User: A leucine on one of the target's loops pokes between the heavy and light chains of this antibody Fv. The target is an MmcQ/YjbR family DNA-binding protein from Caulobacter.

Target: MTPEAFRKLVLSFPRAREREVLGTREYRVRDRAFATWGWPQDGWITVKVPASEQEAFIRRYAACQSIPGRPGVMRLYLADVEENDIRPVVDAAWKLAVALD

Starting Fv: VH: DVQLQESGPSLVKPSQTLSLTCSVTGDSSTLSYYSWIRKFPGNRLEYMGYVSSSGETYYNPSLKSRISITRDTSKNQYYLDLNSVTTEDTATYYCANSGAGYWGQGTLVTVSA VL: DIVLTQSPATLSVTPGNSVSLSCRASQSIDDKLHWYQQKSHESPRLLIKAVAYRESGIPSRFSGSGSGTDFTLSINSVETEDFGMYFCQQSRSDPFTFGGGTKLEIK

Computed backbone of the complex, before any changes:
């Protein structure tokens, strides 16, 4: 999916806000970032889900990769991702950010 | 590579408006934010604010009634206006590309009668 | 505002020795801590973002560690080009804030 489609998807969640930090777009609920675009470089996204749900997402979606040392954080190459596949992952991340905020 | 250069007056009188320009070359990213940061005598840094590629602004609350950050999309230039300056606004002013963490060369502005 | 306290204010070192620079946050900033270098007569330069991720072209003798409130920049085998000012910066909450800096100078 395109960066613009991803942006629209993420900002469709209640209270989601966009913030640029050092080459990345961070998507936050207040001070809790739940998704990014551009980390570690252009074309990549990250999504932070509960660590207990991470393995299930990795098994279900081949595009989801873990990041060593960052439990619950998954990275994906956005060009390889379809909206219907990523929406449940983004929803889980947004729910976590709302619960922790 | 992105290059940034600050320009404007080096001396401003108290109560006047400090106006600076950041000229940017080599930036092909639509995601870049442009920030103004100042360094006071004694090496203290203050983040003043930014303007996004979409024209959204953020201003440090300590400056919010005095600061304006604007852009000219046709010239790829970014502007700082700081109103009602005092001698405490004497600093080196930098513009920075938030996306790459690159800073301009900086320009020293002295506020003095 | 989140206050970043850097220590020591000045650190004198003989080239070839290793040093650690401290940055402490007034509240948890997760991994949103970045390190900059500013050499004499130069602009600040990003060294390390998100605690431990070195920018392209930064030598491996620079490393970062920490989380939450306590962060460290380590320089193994300091070289003469490393002398200058080092600043930490947080991006967890607006406004972004900087530490007061550590001056690294030749002993």
């Amino acid at each position: 999916m395109t960066p613009e489609a991803f942006r629209k998807l993420v900002l469709s969640f209640p209270r989601a806000r966009e913030r640029e930090v050092l080459g990345t777009r961070e998507y936050r609920v207040r001070d809790r970032a739940f998704a990014t675009w551009g980390w570690p470089q252009d074309g990549w996204i990250t999504v932070k889900v509960p660590a207990s749900e991470q393995e299930a997402f990795i098994r279900r979606y081949a595009a989801c990769q873990s990041i060593p040392g960052r439990p619950g954080v998954m990275r994906l190459y956005l060009a390889d991702v379809e909206e219907n596949d990523i929406r449940p992952v983004v929803d889980a991340a947004w729910k976590l950010a709302v619960a922790l905020d | 590579d992105v290059q940034l250069q600050e320009s404007g007056p080096s001396l401003v009188k108290p109560s006047q408006t400090l106006s600076l320009t950041c000229s940017v070359t080599g930036d092909s990213s639509t995601l870049s934010y442009y920030s103004w940061i100042r360094k006071f005598p004694g090496n203290r840094l203050e983040y003043m604010g930014y303007v996004s590629s979409s024209g959204e602004t953020y201003y440090n609350p300590s400056l919010k009634s005095r600061i304006s950050i604007t852009r000219d999309t046709s010239k790829n230039q970014y502007y700082l206006d700081l109103n009602s300056v005092t001698t405490e606004d004497t600093a080196t002013y930098y513009c920075a590309n938030s996306g790459a963490g690159y800073w301009g060369q900086g320009t020293l502005v002295t506020v003095s009668a | 505002d989140i206050v970043l306290t850097q220590s020591p204010a000045t650190l004198s070192v003989t080239p070839g020795n290793s040093v650690s620079l401290s940055c402490r946050a007034s509240q948890s900033i997760d991994d949103k801590l970045h390190w900059y270098q500013q050499k004499s007569h130069e602009s600040p330069r990003l060294l390390i973002k998100a605690v431990a991720y070195r920018e392209s072209g930064i030598p491996s003798r620079f490393s970062g560690s920490g989380s939450g409130t306590d962060f460290t920049l380590s320089i193994n085998s300091v070289e003469t080009e490393d002398f200058g000012m080092y600043f930490c910066q947080q991006s967890r909450s607006d406004p972004f804030t900087f530490g007061g800096g550590t001056k690294l100078e030749i002993k």

Model: That is target Leu22, counting sequentially along each chain, as for the antibody too. Every structure and change in binding here is predicted, not measured.

User: Heavy Ser32 grazes target Glu20, and light Tyr53 rests on target Trp39. Should I expect heavy Ser32Val with light Tyr53Ile to leave binding intact, or change it?

Model: Leave it about intact, by prediction. Heavy Val32 finds no lasting contact, while light Ile53 still lies against the tryptophan, so a nonaromatic hydrophobe seems acceptable there. The start remains the running best.

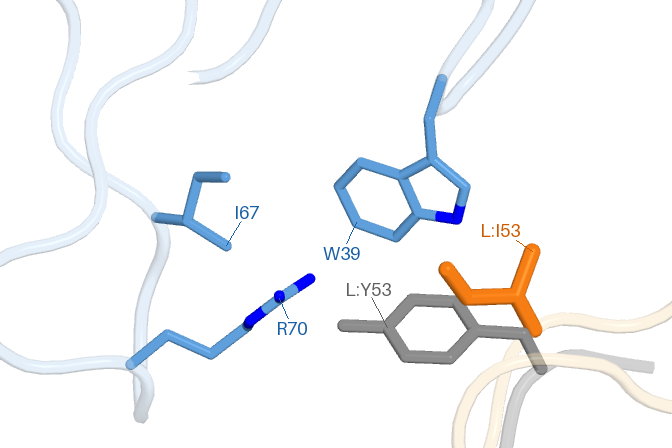
Light Tyr53Ile near target Trp39, Ile67 and Arg70, with the old side chain gray, the new one orange and target residues blue. Throughout, dashed lines are the polar contacts of just the one model drawn; a bond that most other predictions lack is treated as absent in the text.

User: Light Lys32 forms a salt bridge with target Glu26. Is light Lys32Tyr a downgrade from the running best?

Model: Yes, a predicted downgrade, and it is dropped. The mutant cannot be placed reliably on the target, so either the lost charge or the bulky ring could be responsible.

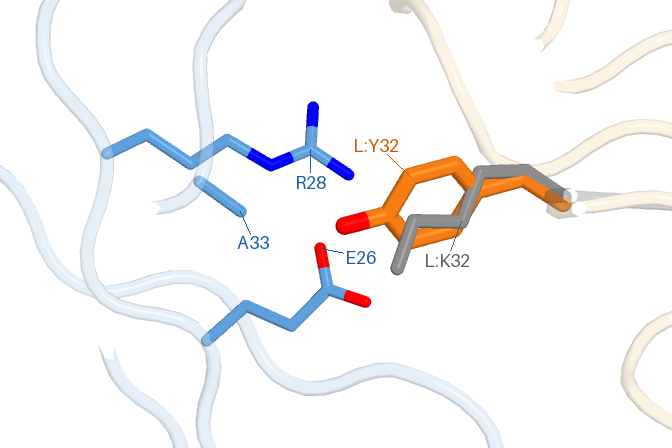
Light Lys32Tyr laid onto the earlier pose, near target Glu26, Arg28 and Ala33.

User: Light Ser91 touches target Val21 and makes a backbone hydrogen bond to target Arg28. Does light Ser91Ala, with light Tyr53Phe beside target Trp39, bind better or worse?

Model: Worse; predicted binding drops, and neither is kept. Each mutation removes a hydroxyl, but the pose is too uncertain to say which matters.

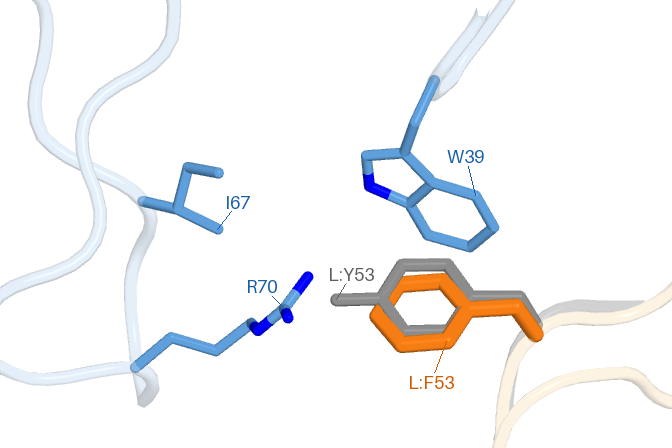
Light Tyr53Phe laid onto the earlier pose, near target Trp39, Ile67 and Arg70.

User: Back at the lysine paired with target Glu26, does light Lys32Asn weaken or strengthen binding?

Model: It strengthens predicted binding and becomes the running best. Light Asn32 only brushes the glutamate, while heavy Tyr33 gains packing on target Arg19. The salt bridge looks dispensable, so tyrosine's problem is more likely its bulk.

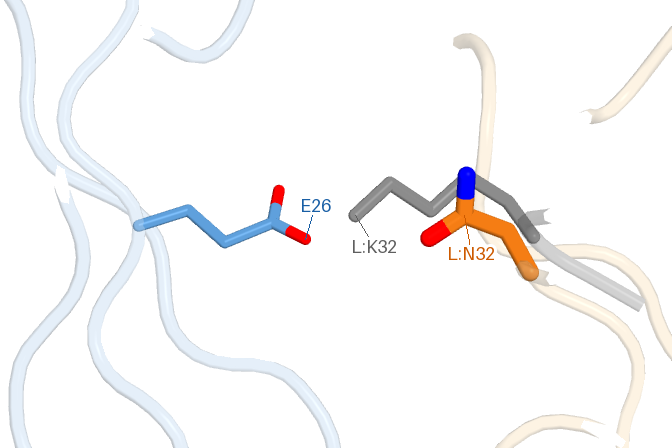
Light Lys32Asn beside target Glu26.

User: Light Arg92 makes hydrogen bonds involving backbone with target Arg28 and Asp31, but sits near the positive charges of target Arg28 and Arg32. Statement: light Arg92Glu would impair recognition. True?

Model: Not true; predicted recognition stays steady, and the running best stands. Light Glu92 hardly reaches target Arg28 or Asp31, and light Asp94 now lies near that target aspartate. Relief from one repulsion may be offset by another and by the lost bonds.

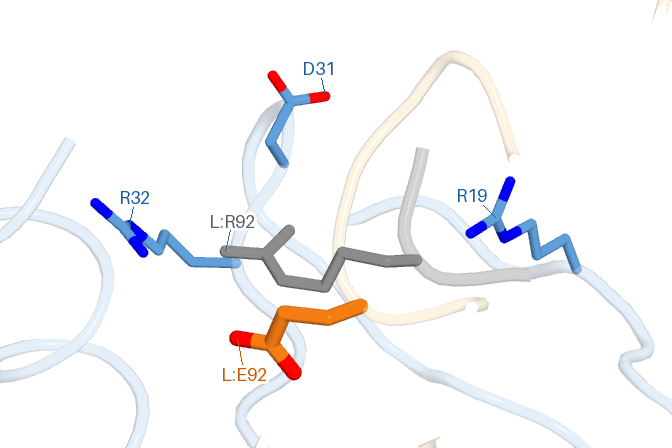
Light Arg92Glu near target Arg19, Asp31 and Arg32.

User: Heavy Leu31 only skims target Arg25. Should I expect heavy Leu31Lys, together with that same light Arg92Glu, to change binding?

Model: Yes, for the better in the prediction, and both carry forward. Heavy Lys31 makes a backbone hydrogen bond to target Arg25, and light Glu92 makes one to target Arg28. Since the glutamate alone changes little, the lysine probably drives the gain, perhaps by suiting this polar edge better than leucine.

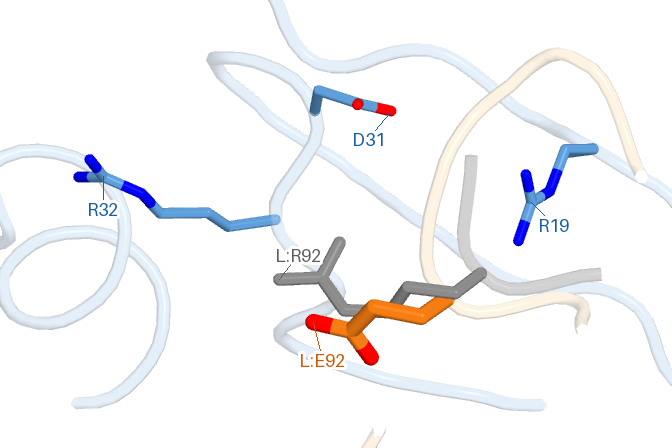
Light Arg92Glu in the double mutant, near target Arg19, Asp31 and Arg32.

User: Light Asp31 has a salt bridge to target Arg70. Should light Asp31Glu be considered a downgrade?

Model: No, essentially a lateral move in the prediction, so aspartate stays. The longer acid scarcely meets the arginine, which suggests this bridge contributes little.

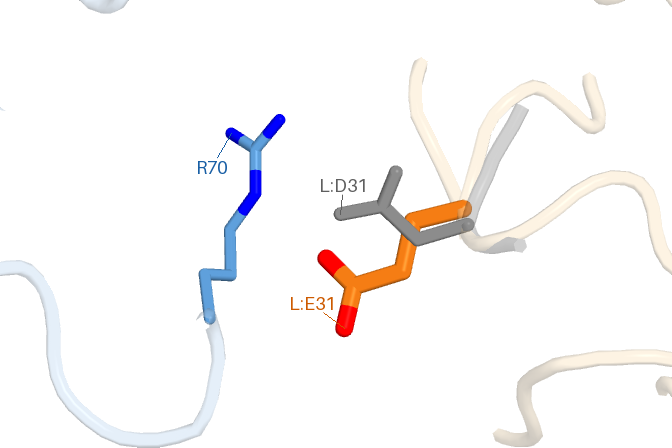
Light Asp31Glu beside target Arg70.

User: Heavy Tyr33 hydrogen-bonds with target Glu18 and Glu20 and packs against target Arg19, Glu20 and Arg25. I'm deciding whether to order heavy Tyr33Arg. Is it better or worse than the running best?

Model: Far worse, as computed, and it is set aside. No dependable pose emerges. Arginine might suit the glutamates, but it probably cannot replace the ring's packing and would bring positive charge near two target arginines.

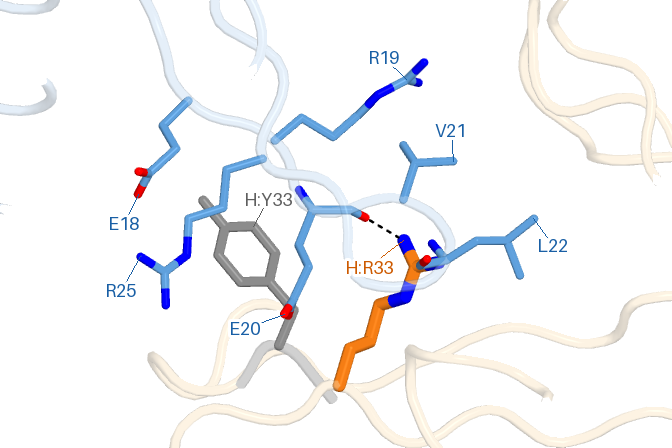
Heavy Tyr33Arg near target Glu18, Arg19, Glu20, Val21, Leu22 and Arg25.

User: Heavy Ser53 just reaches target Glu18 and Arg25, and heavy Gly101 just reaches target Leu22. Does heavy Ser53Tyr with heavy Gly101Leu weaken or strengthen binding?

Model: It strengthens modelled binding, giving a new running best. Heavy Tyr53 hydrogen-bonds to target Arg7, Glu18 and Arg25 and lies against the latter two, while heavy Leu101 presses on target Leu22. Both plausibly fill empty space, though their contributions cannot be separated.

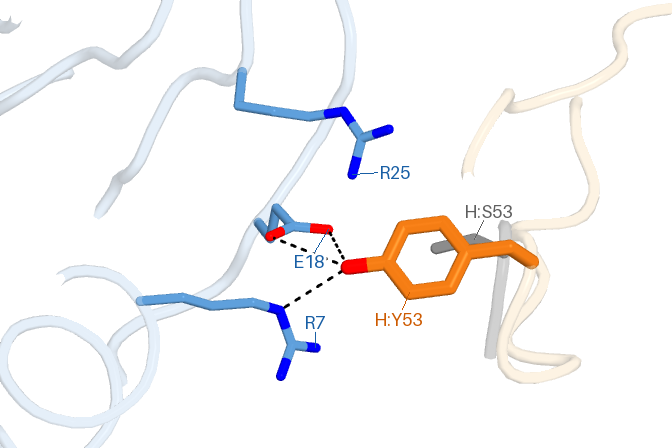
Heavy Ser53Tyr among target Arg7, Glu18 and Arg25.

User: Light His34 also contacts target Leu22, and light Asp31 still pairs with target Arg70. Statement: light Asp31Ser with light His34Phe would impair recognition. True?

Model: True, predicted recognition is severely impaired, and both are discarded. The mutant has no trustworthy pose. Phenylalanine may crowd the leucine, but the loss of the acid could also count.

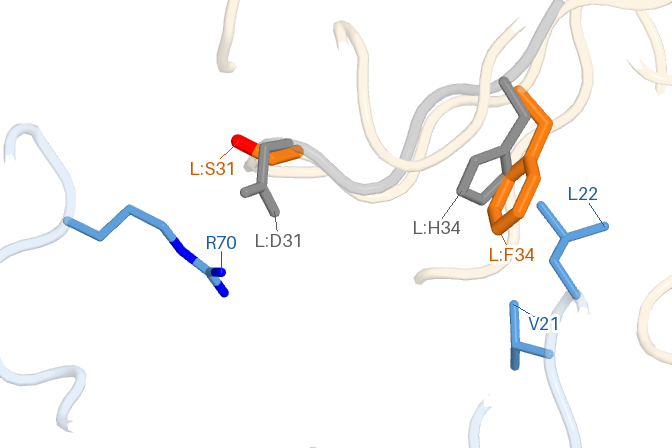
Light Asp31Ser and His34Phe laid onto the earlier pose, near target Val21, Leu22 and Arg70.

User: Light Ser91 now has a backbone hydrogen bond to target Arg19 and still touches target Val21. Would light Ser91Tyr, with light Tyr53His at target Trp39, leave binding intact or change it?

Model: Change it, much for the worse by prediction, so the running best holds. The binding mode is unresolved. A tyrosine may not fit where serine sits, though the histidine is not cleared of blame.

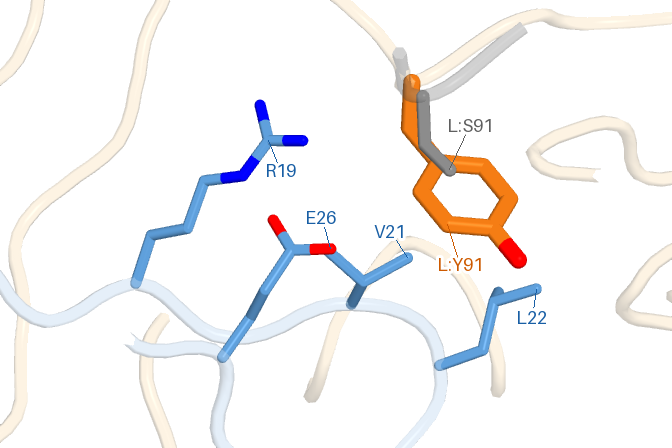
Light Ser91Tyr laid onto the earlier pose, near target Arg19, Val21, Leu22 and Glu26.

User: Heavy Tyr33 still lies along target Glu18, Arg19 and Glu20. Is heavy Tyr33Gly a downgrade?

Model: Yes, a large predicted downgrade, and tyrosine stays. Glycine retains only the backbone hydrogen bond to target Glu20, and heavy Tyr53 loses its hold on target Glu18. Alongside the arginine mutant, this suggests the tyrosine side chain itself anchors the strand.

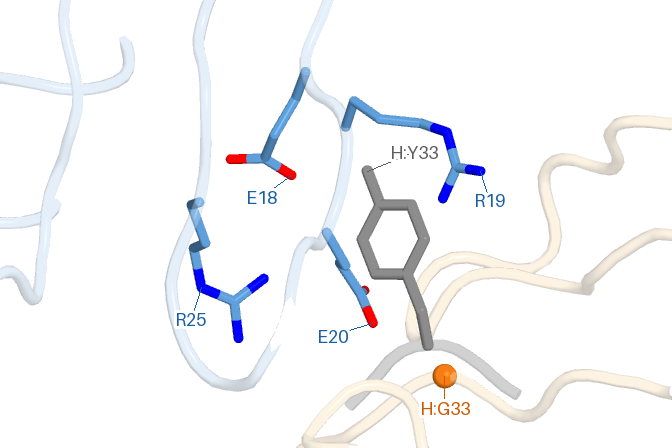
Heavy Tyr33Gly near target Glu18, Arg19, Glu20 and Arg25.

User: Heavy Gly99 bonds backbone to backbone with target Leu22, and light Glu92 has its backbone bond to target Arg28. Does heavy Gly99Ser with light Glu92Lys bind better or worse?

Model: Better; predicted binding improves, and this becomes the running best. Heavy Ser99 hydrogen-bonds to target Arg19 and the backbone of target Glu20. Light Lys92 keeps the existing bond and adds one to the backbone of target Asp31. These added polar contacts may explain the gain, but neither mutation is tested alone.

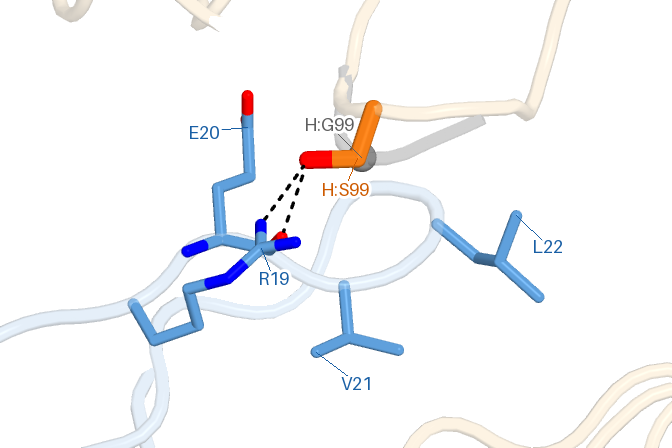
Heavy Gly99Ser near target Arg19, Glu20, Val21 and Leu22.

User: Heavy Tyr50 leans on target Arg19, and light Ser91 contacts target Val21 and Arg28. Does heavy Tyr50Asn with light Ser91Gly weaken or strengthen binding?

Model: It sharply weakens predicted binding and is not kept. Heavy Asn50 holds no stable contact, and light Gly91 makes just a backbone bond to target Arg19. Heavy Ser99 and light Asp94 also lose contacts with that arginine, so shrinking both residues probably loosens the pocket around it.

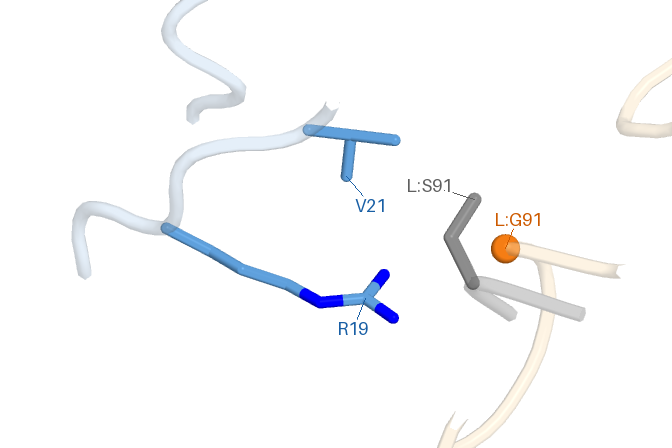
Light Ser91Gly near target Arg19 and Val21.

User: Heavy Ala100 grazes target Leu22, as light Asn32 does target Glu26. Statement: heavy Ala100Val with light Asn32His would impair recognition. True?

Model: True, according to the prediction, so neither is adopted. Both new residues remain at the fringe of the same partners, and the contacts do not explain the drop.

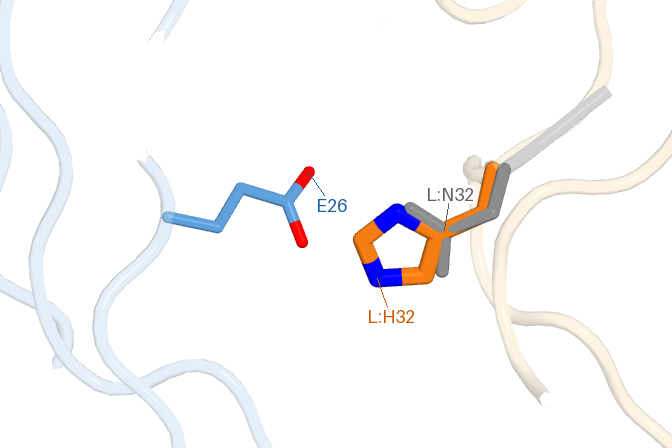
Light Asn32His beside target Glu26.

User: Heavy Ser98 hydrogen-bonds to target Glu20 and the backbone of target Leu22, while light Phe96 packs against target Arg19. Should I expect heavy Ser98Lys with light Phe96Glu to change binding?

Model: Yes, greatly for the worse in the model, and both are dropped. Light Glu96 forms a salt bridge with target Arg19, and heavy Lys98 contacts target Glu20, Leu22 and Gly23. Yet heavy Tyr50, heavy Ser99 and light Asp94 lose contacts with the arginine. Its snug enclosure may matter more than another charge pair, although either mutation could be responsible.

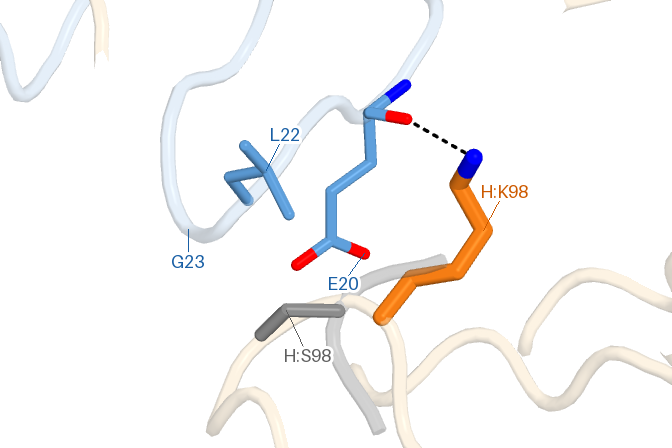
Heavy Ser98Lys near target Glu20, Leu22 and Gly23.

User: Which design is best overall, and what does this target want?

Model: The best carries heavy Leu31Lys, Ser53Tyr, Gly99Ser and Gly101Leu, with light Lys32Asn and Arg92Lys. It is predicted to bind far better than the start, with a confidently modelled interface.

Final Fv: VH: DVQLQESGPSLVKPSQTLSLTCSVTGDSSTKSYYSWIRKFPGNRLEYMGYVSYSGETYYNPSLKSRISITRDTSKNQYYLDLNSVTTEDTATYYCANSSALYWGQGTLVTVSA VL: DIVLTQSPATLSVTPGNSVSLSCRASQSIDDNLHWYQQKSHESPRLLIKAVAYRESGIPSRFSGSGSGTDFTLSINSVETEDFGMYFCQQSKSDPFTFGGGTKLEIK

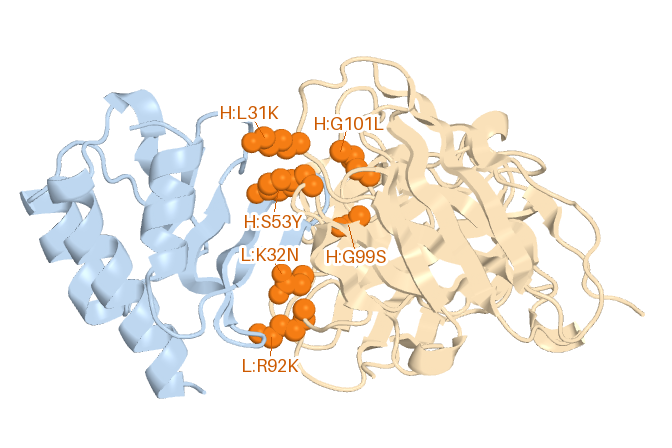
The final complex, with the target pale blue, the binder pale orange and side chains that differ from the start as orange spheres.

The predictions favor a close grip on the target stretch from Glu18 to Leu22. Heavy Tyr33 has the clearest support, supplying both a ring and hydrogen bonds. Target Arg19 is best surrounded by the aromatics heavy Tyr50 and light Phe96, with heavy Ser99 and light Asp94 as polar partners. Target Leu22 sits against heavy Leu101, light His34 and light Leu46, and bonds to the backbone of heavy Ser98.

At the edges, they favor tyrosine at heavy 53, lysine at heavy 31, where it ultimately pairs with target Glu4, and a hydrophobic surface at light 53 for target Trp39. Light 32 does best as a compact asparagine, while light 92 tolerates either charge.

They argue against replacing heavy Tyr33, putting a ring at light 32, or trading close packing for salt bridges. Serine also looks safest at light 91, though every substitution there comes with a second mutation.